# Fitting a minibinder sheet against a set of target loops

A site that mixes aromatic rings, positive charges and small polar groups poses a chemical problem: a binder must cover the nonpolar surface while compensating any polar group that it cuts off from water. Here such a site was formed mostly by loops of a dinitrogenase iron-molybdenum cofactor biosynthesis domain-containing protein, and an 80-residue minibinder met it with a β-sheet. All structures and binding effects described here were predicted by a model, and none was measured experimentally.

Target sequence: MIINSTSFKSITVDGKEYPYDIWIFADGTVKERNRNHEFTLEEFETITKGGPEVLIIGTGQYGVVKISEEVFKAAKEKAIEIIYDKTPEAIKRFNEVQGKKMAAAIHTTC

Starting binder: GERVMIVELDGDALVVAIKEDGTVEAMFDIYDNNGNFVDILLKFKKNVSAREASRAFNELRRKYGAKMDEFKRKFLEFIQ

In the starting model, binder residues E2, V4, V15, A17, K19 and M27 gathered around target Y62, while binder M27 and L41 lay against target F8. Binder D29 reached target H37, H107, T109 and C110. Binder E8 formed a salt bridge with target K66, and binder D39 did so with target K9 and R35. Each variant carried one replacement in the binder and was compared with its parent, the best design up to that point.

## D39E

Lengthening the acid on strand 4 with D39E left predicted binding essentially unchanged. The aspartate had paired with target K9 and R35 and rested against target F8 and T109. Glutamate kept the R35 salt bridge and the T109 contact, but lost F8 and K9 and approached the like charge of target D21. That this cost so little suggests the K9 pairing was of limited net value. The starting design remained the parent.

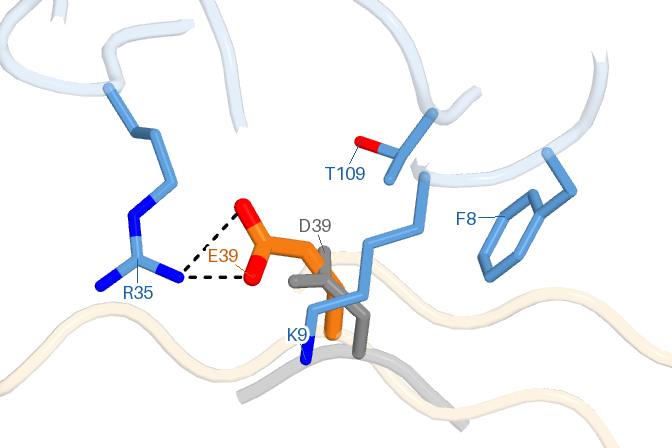
D39E, with the old side chain in gray, the new one in orange, and target F8, K9, R35 and T109 in blue. Here and below, any dashes link polar atoms that lie close in one sampled model; the text counts only contacts that most of the models share.

## D39S

The D39S variant scored far above the parent and took its place. Serine gave up the salt bridges, stayed against target F8 and T109, and formed hydrogen bonds to target R35 and T109. A plausible reading is that a carboxylate partly buried beside an aromatic ring lost more through desolvation than its ion pairs repaid, a cost that a neutral side chain would largely avoid.

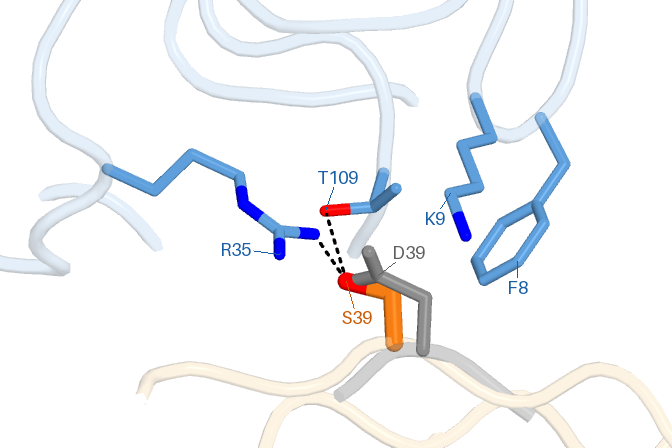
D39S beside target F8, K9, R35 and T109.

## A17G

Predicted affinity decreased with A17G, on strand 2, so alanine stayed. Its methyl group had only grazed target Y62, and glycine made no lasting contact; the hydrogen bond from binder E2 to Y62 also disappeared. Glycine is a poor strand former, so a loosening of the sheet may have mattered more than either lost contact.

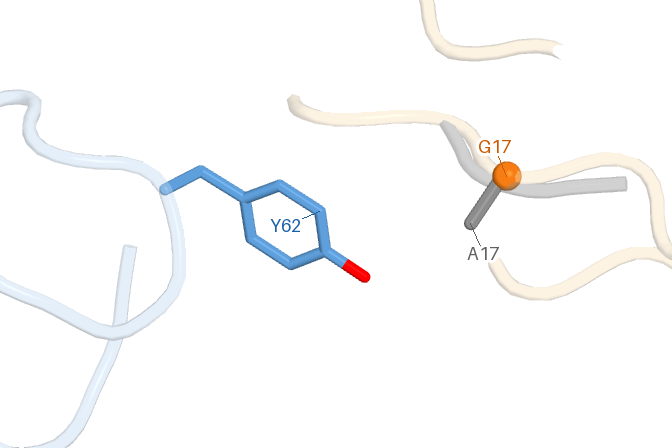
A17G beside target Y62.

## S39W

With S39W, the binder was about as likely to bind as its parent, by the model, and serine was retained. Tryptophan exchanged the hydrogen bonds to target R35 and T109 for packing across target F8, K9, R35 and T109, and binder D29 gained a salt bridge to R35. Two neutral residues of very different size had now outscored the acids, which points to removal of the charge as the likely benefit at position 39.

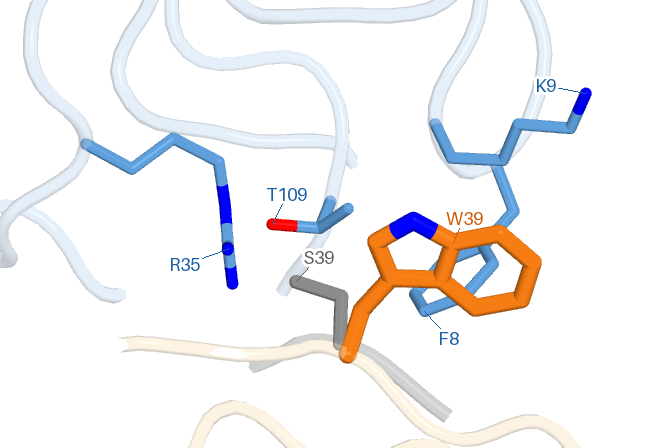
S39W among target F8, K9, R35 and T109.

## N33E

The loop replacement N33E was computed to be neutral and was not carried forward. Neither asparagine nor glutamate engaged the target consistently, so the added charge presumably stayed in solvent.

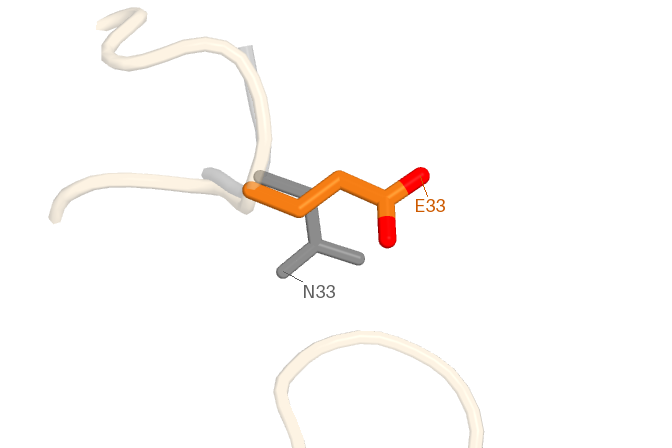
N33E, with no target residue near enough to be drawn.

## D29Y

D29Y, on strand 3, sharply reduced predicted binding and was discarded. The aspartate had hydrogen-bonded to target H37, H107 and T109 and to the backbone of target C110. With tyrosine there, the model could not place the binder reliably. A bulky ring probably could neither fit this polar niche nor satisfy the groups converging on the carboxylate.

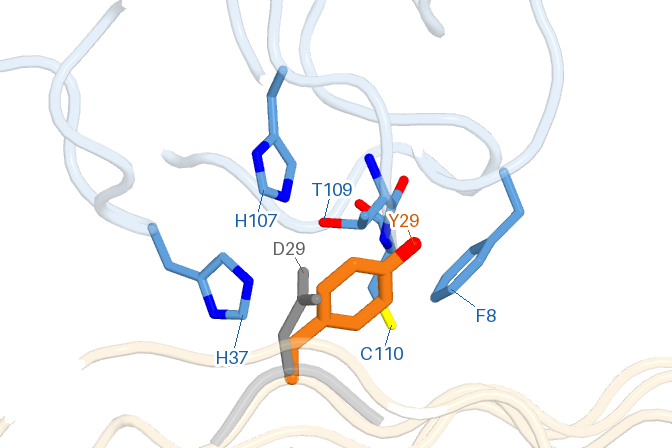
D29Y laid onto the parent's pose, with target F8, H37, H107, T109 and C110.

## F37S

On strand 4, F37S was computed to be favorable, and it joined D39S in the new parent. The phenylalanine had lain against target R35 and H37, with a backbone hydrogen bond to R35. Serine kept only the packing against R35, but that arginine gained a salt bridge and packing with binder D29, as well as a backbone hydrogen bond with binder I30. Removing the ring seems to have let the arginine settle against the sheet, so the benefit may have come through neighboring residues.

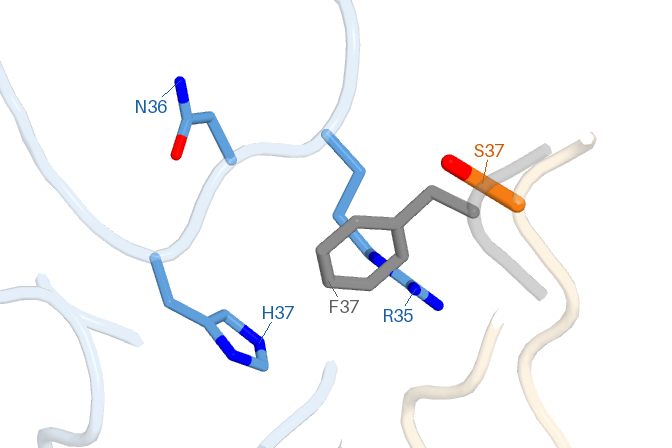
Binder F37S beside target R35, N36 and H37.

## Y31W

Y31W, on strand 3, scored below the parent and was dropped. Tyrosine had made only glancing contact with target R35, whereas tryptophan pressed against both R35 and target H37. Meanwhile, binder S39 lost its packing against target T109. The larger ring may have made its new contacts at the expense of the fit nearby.

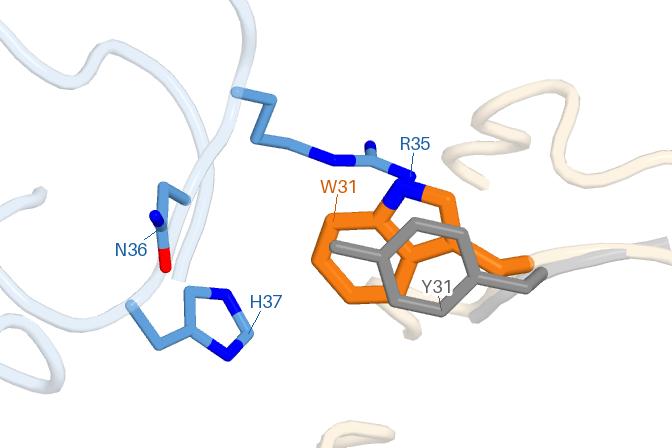
Y31W next to target R35, N36 and H37.

## I30Y

Predicted affinity decreased steeply with I30Y, also on strand 3, and isoleucine was kept. The backbone hydrogen bond to target R35 survived, and contacts even appeared elsewhere: binder A13 with target C110, binder S37 with R35 through a hydrogen bond, and binder S39 with target K9. These contacts do not explain the loss. One possibility is that tyrosine disturbed the binder's own packing.

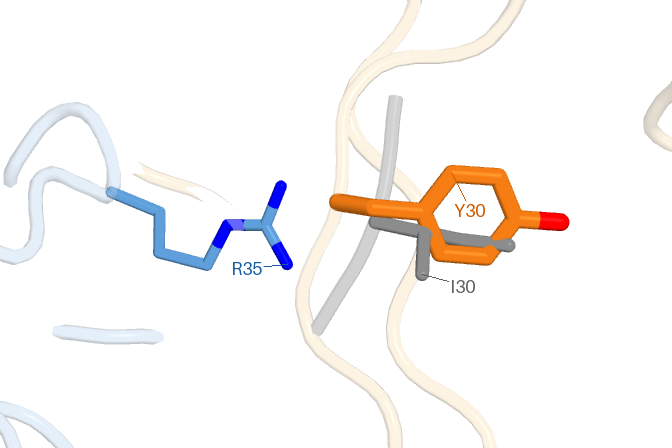
I30Y with target R35.

## K19F

The strand 2 variant K19F scored level with the parent, which kept its lysine. A hydrogen bond to target Y62 gave way to a marginal contact from the phenyl ring. The hydrogen bond thus appeared dispensable, and placing one aromatic residue near another did not produce substantial packing.

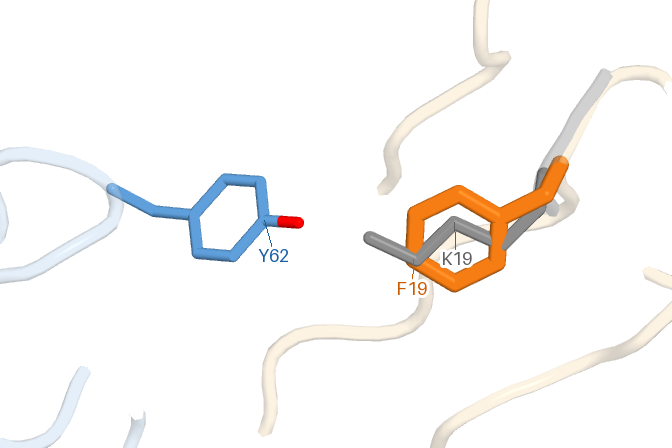
K19F near target Y62.

## V38T

Predicted binding was unchanged by V38T, on strand 4, and valine stayed. Both residues made a backbone hydrogen bond to target R35. Threonine is β-branched like valine and similar in size, so it probably held the main chain in the same shape.

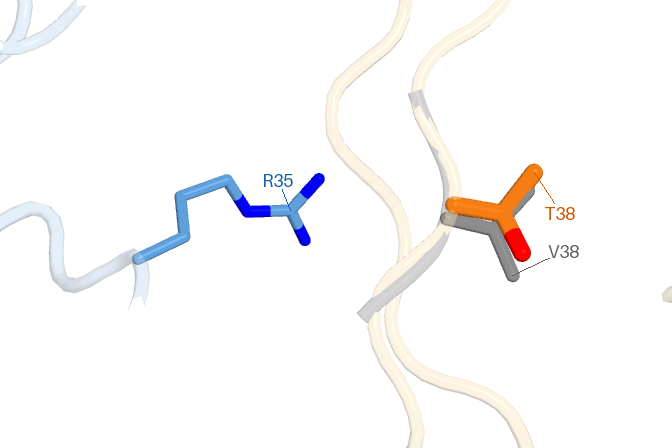
V38T beside target R35.

## D29R

The charge reversal D29R made the binder far less likely to bind, by the model, and was rejected. In this parent the aspartate paired with target R35 in addition to its hydrogen bonds with target H37, H107, T109 and C110. The arginine variant yielded no trustworthy arrangement of the complex. Like tyrosine, arginine removed the carboxylate and added bulk, so these variants could not separate the effects of charge and size.

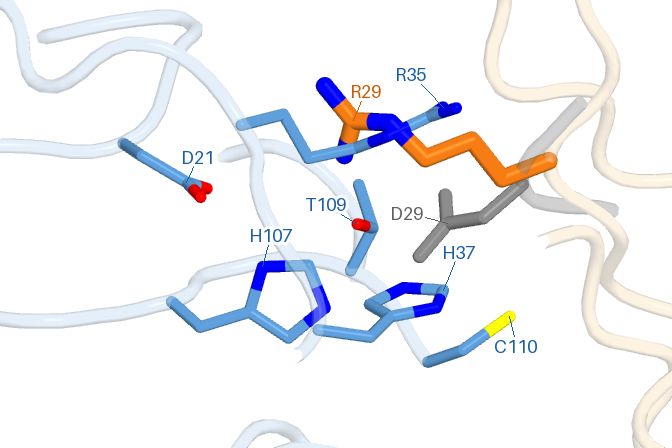
D29R laid onto the parent's pose, with target D21, R35, H37, H107, T109 and C110.

## E2K

Reversing a charge in the N-terminal loop with E2K had no appreciable effect on predicted affinity and was not adopted. Glutamate had touched target Y62 and hydrogen-bonded to it, while lysine found no regular partner. That bond was probably exposed enough for water to replace it at little cost.

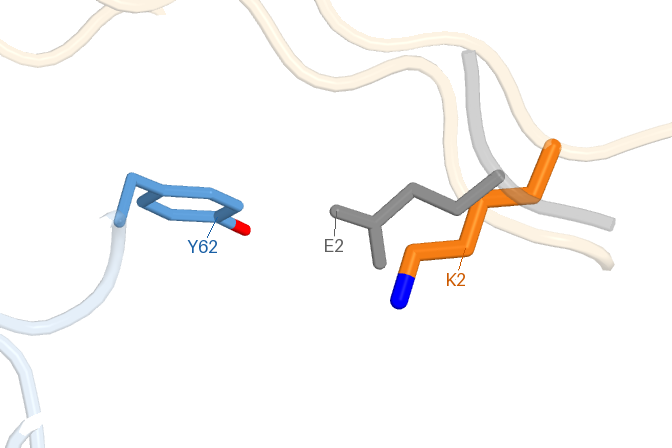
E2K near target Y62.

## E8R

E8R, on strand 1, was computed to be strongly unfavorable and was set aside. The salt bridge to target K66 vanished, and arginine instead hydrogen-bonded to the backbone of target V64. Farther away, binder V38 and S39 lost hydrogen bonds to target R35, while binder S37 gained one and S39 came against target K9. Losing the acidic partner of K66 was a likely cause, perhaps compounded by repulsion between the positive charges.

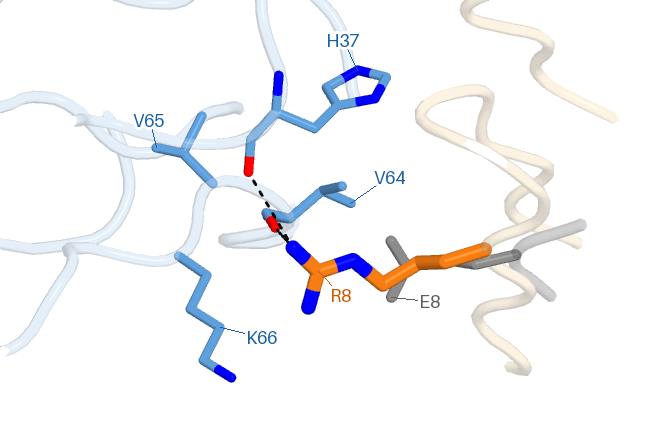
Binder E8R with target H37, V64, V65 and K66.

## E8F

The E8F variant scored far below the parent, so glutamate remained. Phenylalanine rested against target V64 but offered no charge to pair with target K66. Since a neutral residue was also very costly, repulsion alone could not account for both results at this position, and the missing salt bridge was the simpler inference.

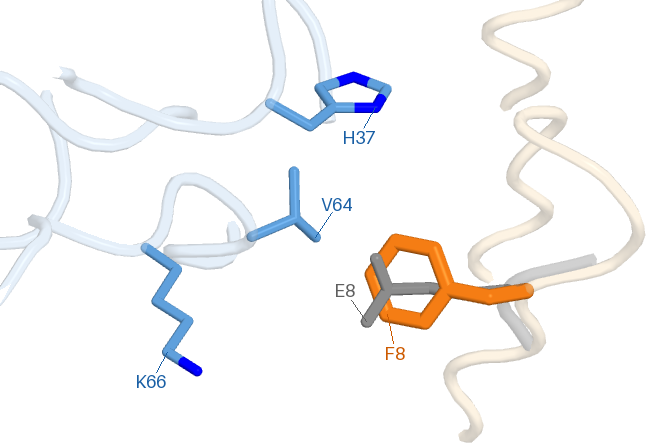
Binder E8F with target H37, V64 and K66.

## K19Y

Predicted binding was greatly reduced by K19Y, and the parent stood. Tyrosine lost the lysine's hydrogen bond to target Y62 and merely brushed that residue, while binder S39 gained contact with target K9. Phenylalanine had lost the same bond without penalty, so the contacts leave this result unexplained. The added hydroxyl may have been poorly accommodated.

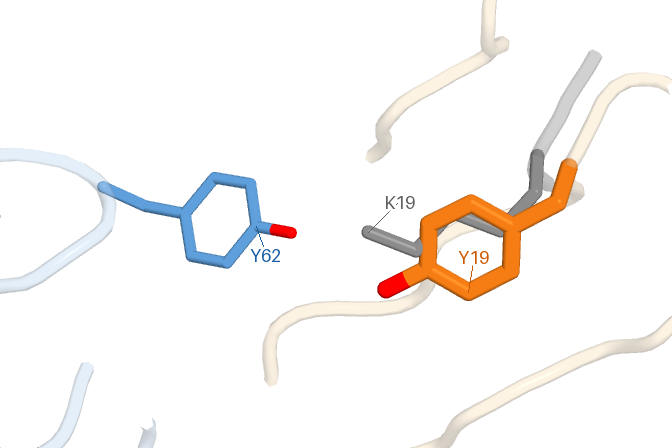
K19Y near target Y62.

## D12E

Predicted affinity increased with D12E, on strand 2, and the replacement was kept. Aspartate had made no persistent contact with the target, and glutamate just reached target H37. The extra methylene may have placed the carboxylate more comfortably or suited the strand better, but so faint a contact does not establish the reason.

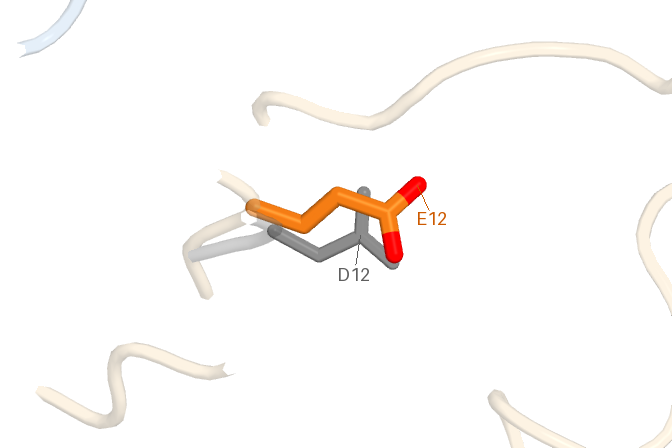
D12E, with no target residue close enough to be shown.

## D12E, F37S and D39S together

The best design of the run combined D12E, F37S and D39S. It scored far above the starting binder, and its interface was predicted with confidence. In that model, binder G11 also made a backbone hydrogen bond to target H37, and binder A13 lay against target C110.

Final binder: GERVMIVELDGEALVVAIKEDGTVEAMFDIYDNNGNSVSILLKFKKNVSAREASRAFNELRRKYGAKMDEFKRKFLEFIQ

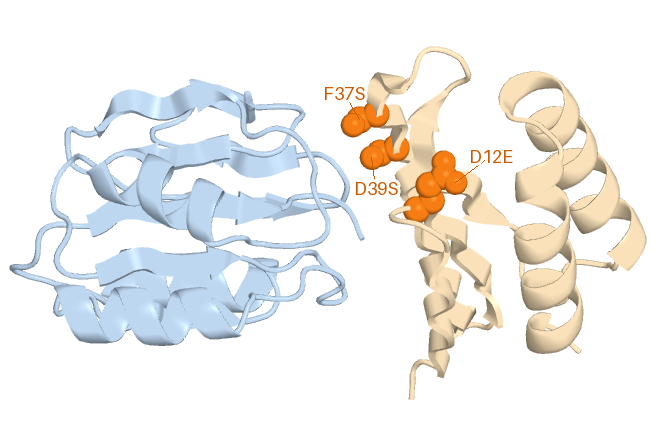
The whole final complex, with the target in pale blue, the binder in pale orange, and the side chains that differ from the start as orange spheres.

## What this target wants from a binder

The predictions favor two acidic anchors on the binder: a compact aspartate at position 29, among target R35, H37, H107, T109 and C110, and a glutamate at position 8, opposite target K66. They favor a neutral residue at 39, where serine and tryptophan did equally well, and serine over phenylalanine at 37, apparently giving target R35 access to binder D29 and the nearby backbone. Glutamate is preferred to aspartate at 12, and alanine to glycine at 17.

Binder V4, V15, M27 and L41 supplied the modelled nonpolar cover for target Y62 and F8, although none was varied. Binder positions 2, 33 and 38 tolerated the single replacement tried at each.

The predictions argue against exchanging either anchor for an aromatic residue or arginine, and against tyrosine at 19 or 30 and tryptophan at 31. They also disfavor an acid at 39, even though it can form salt bridges there.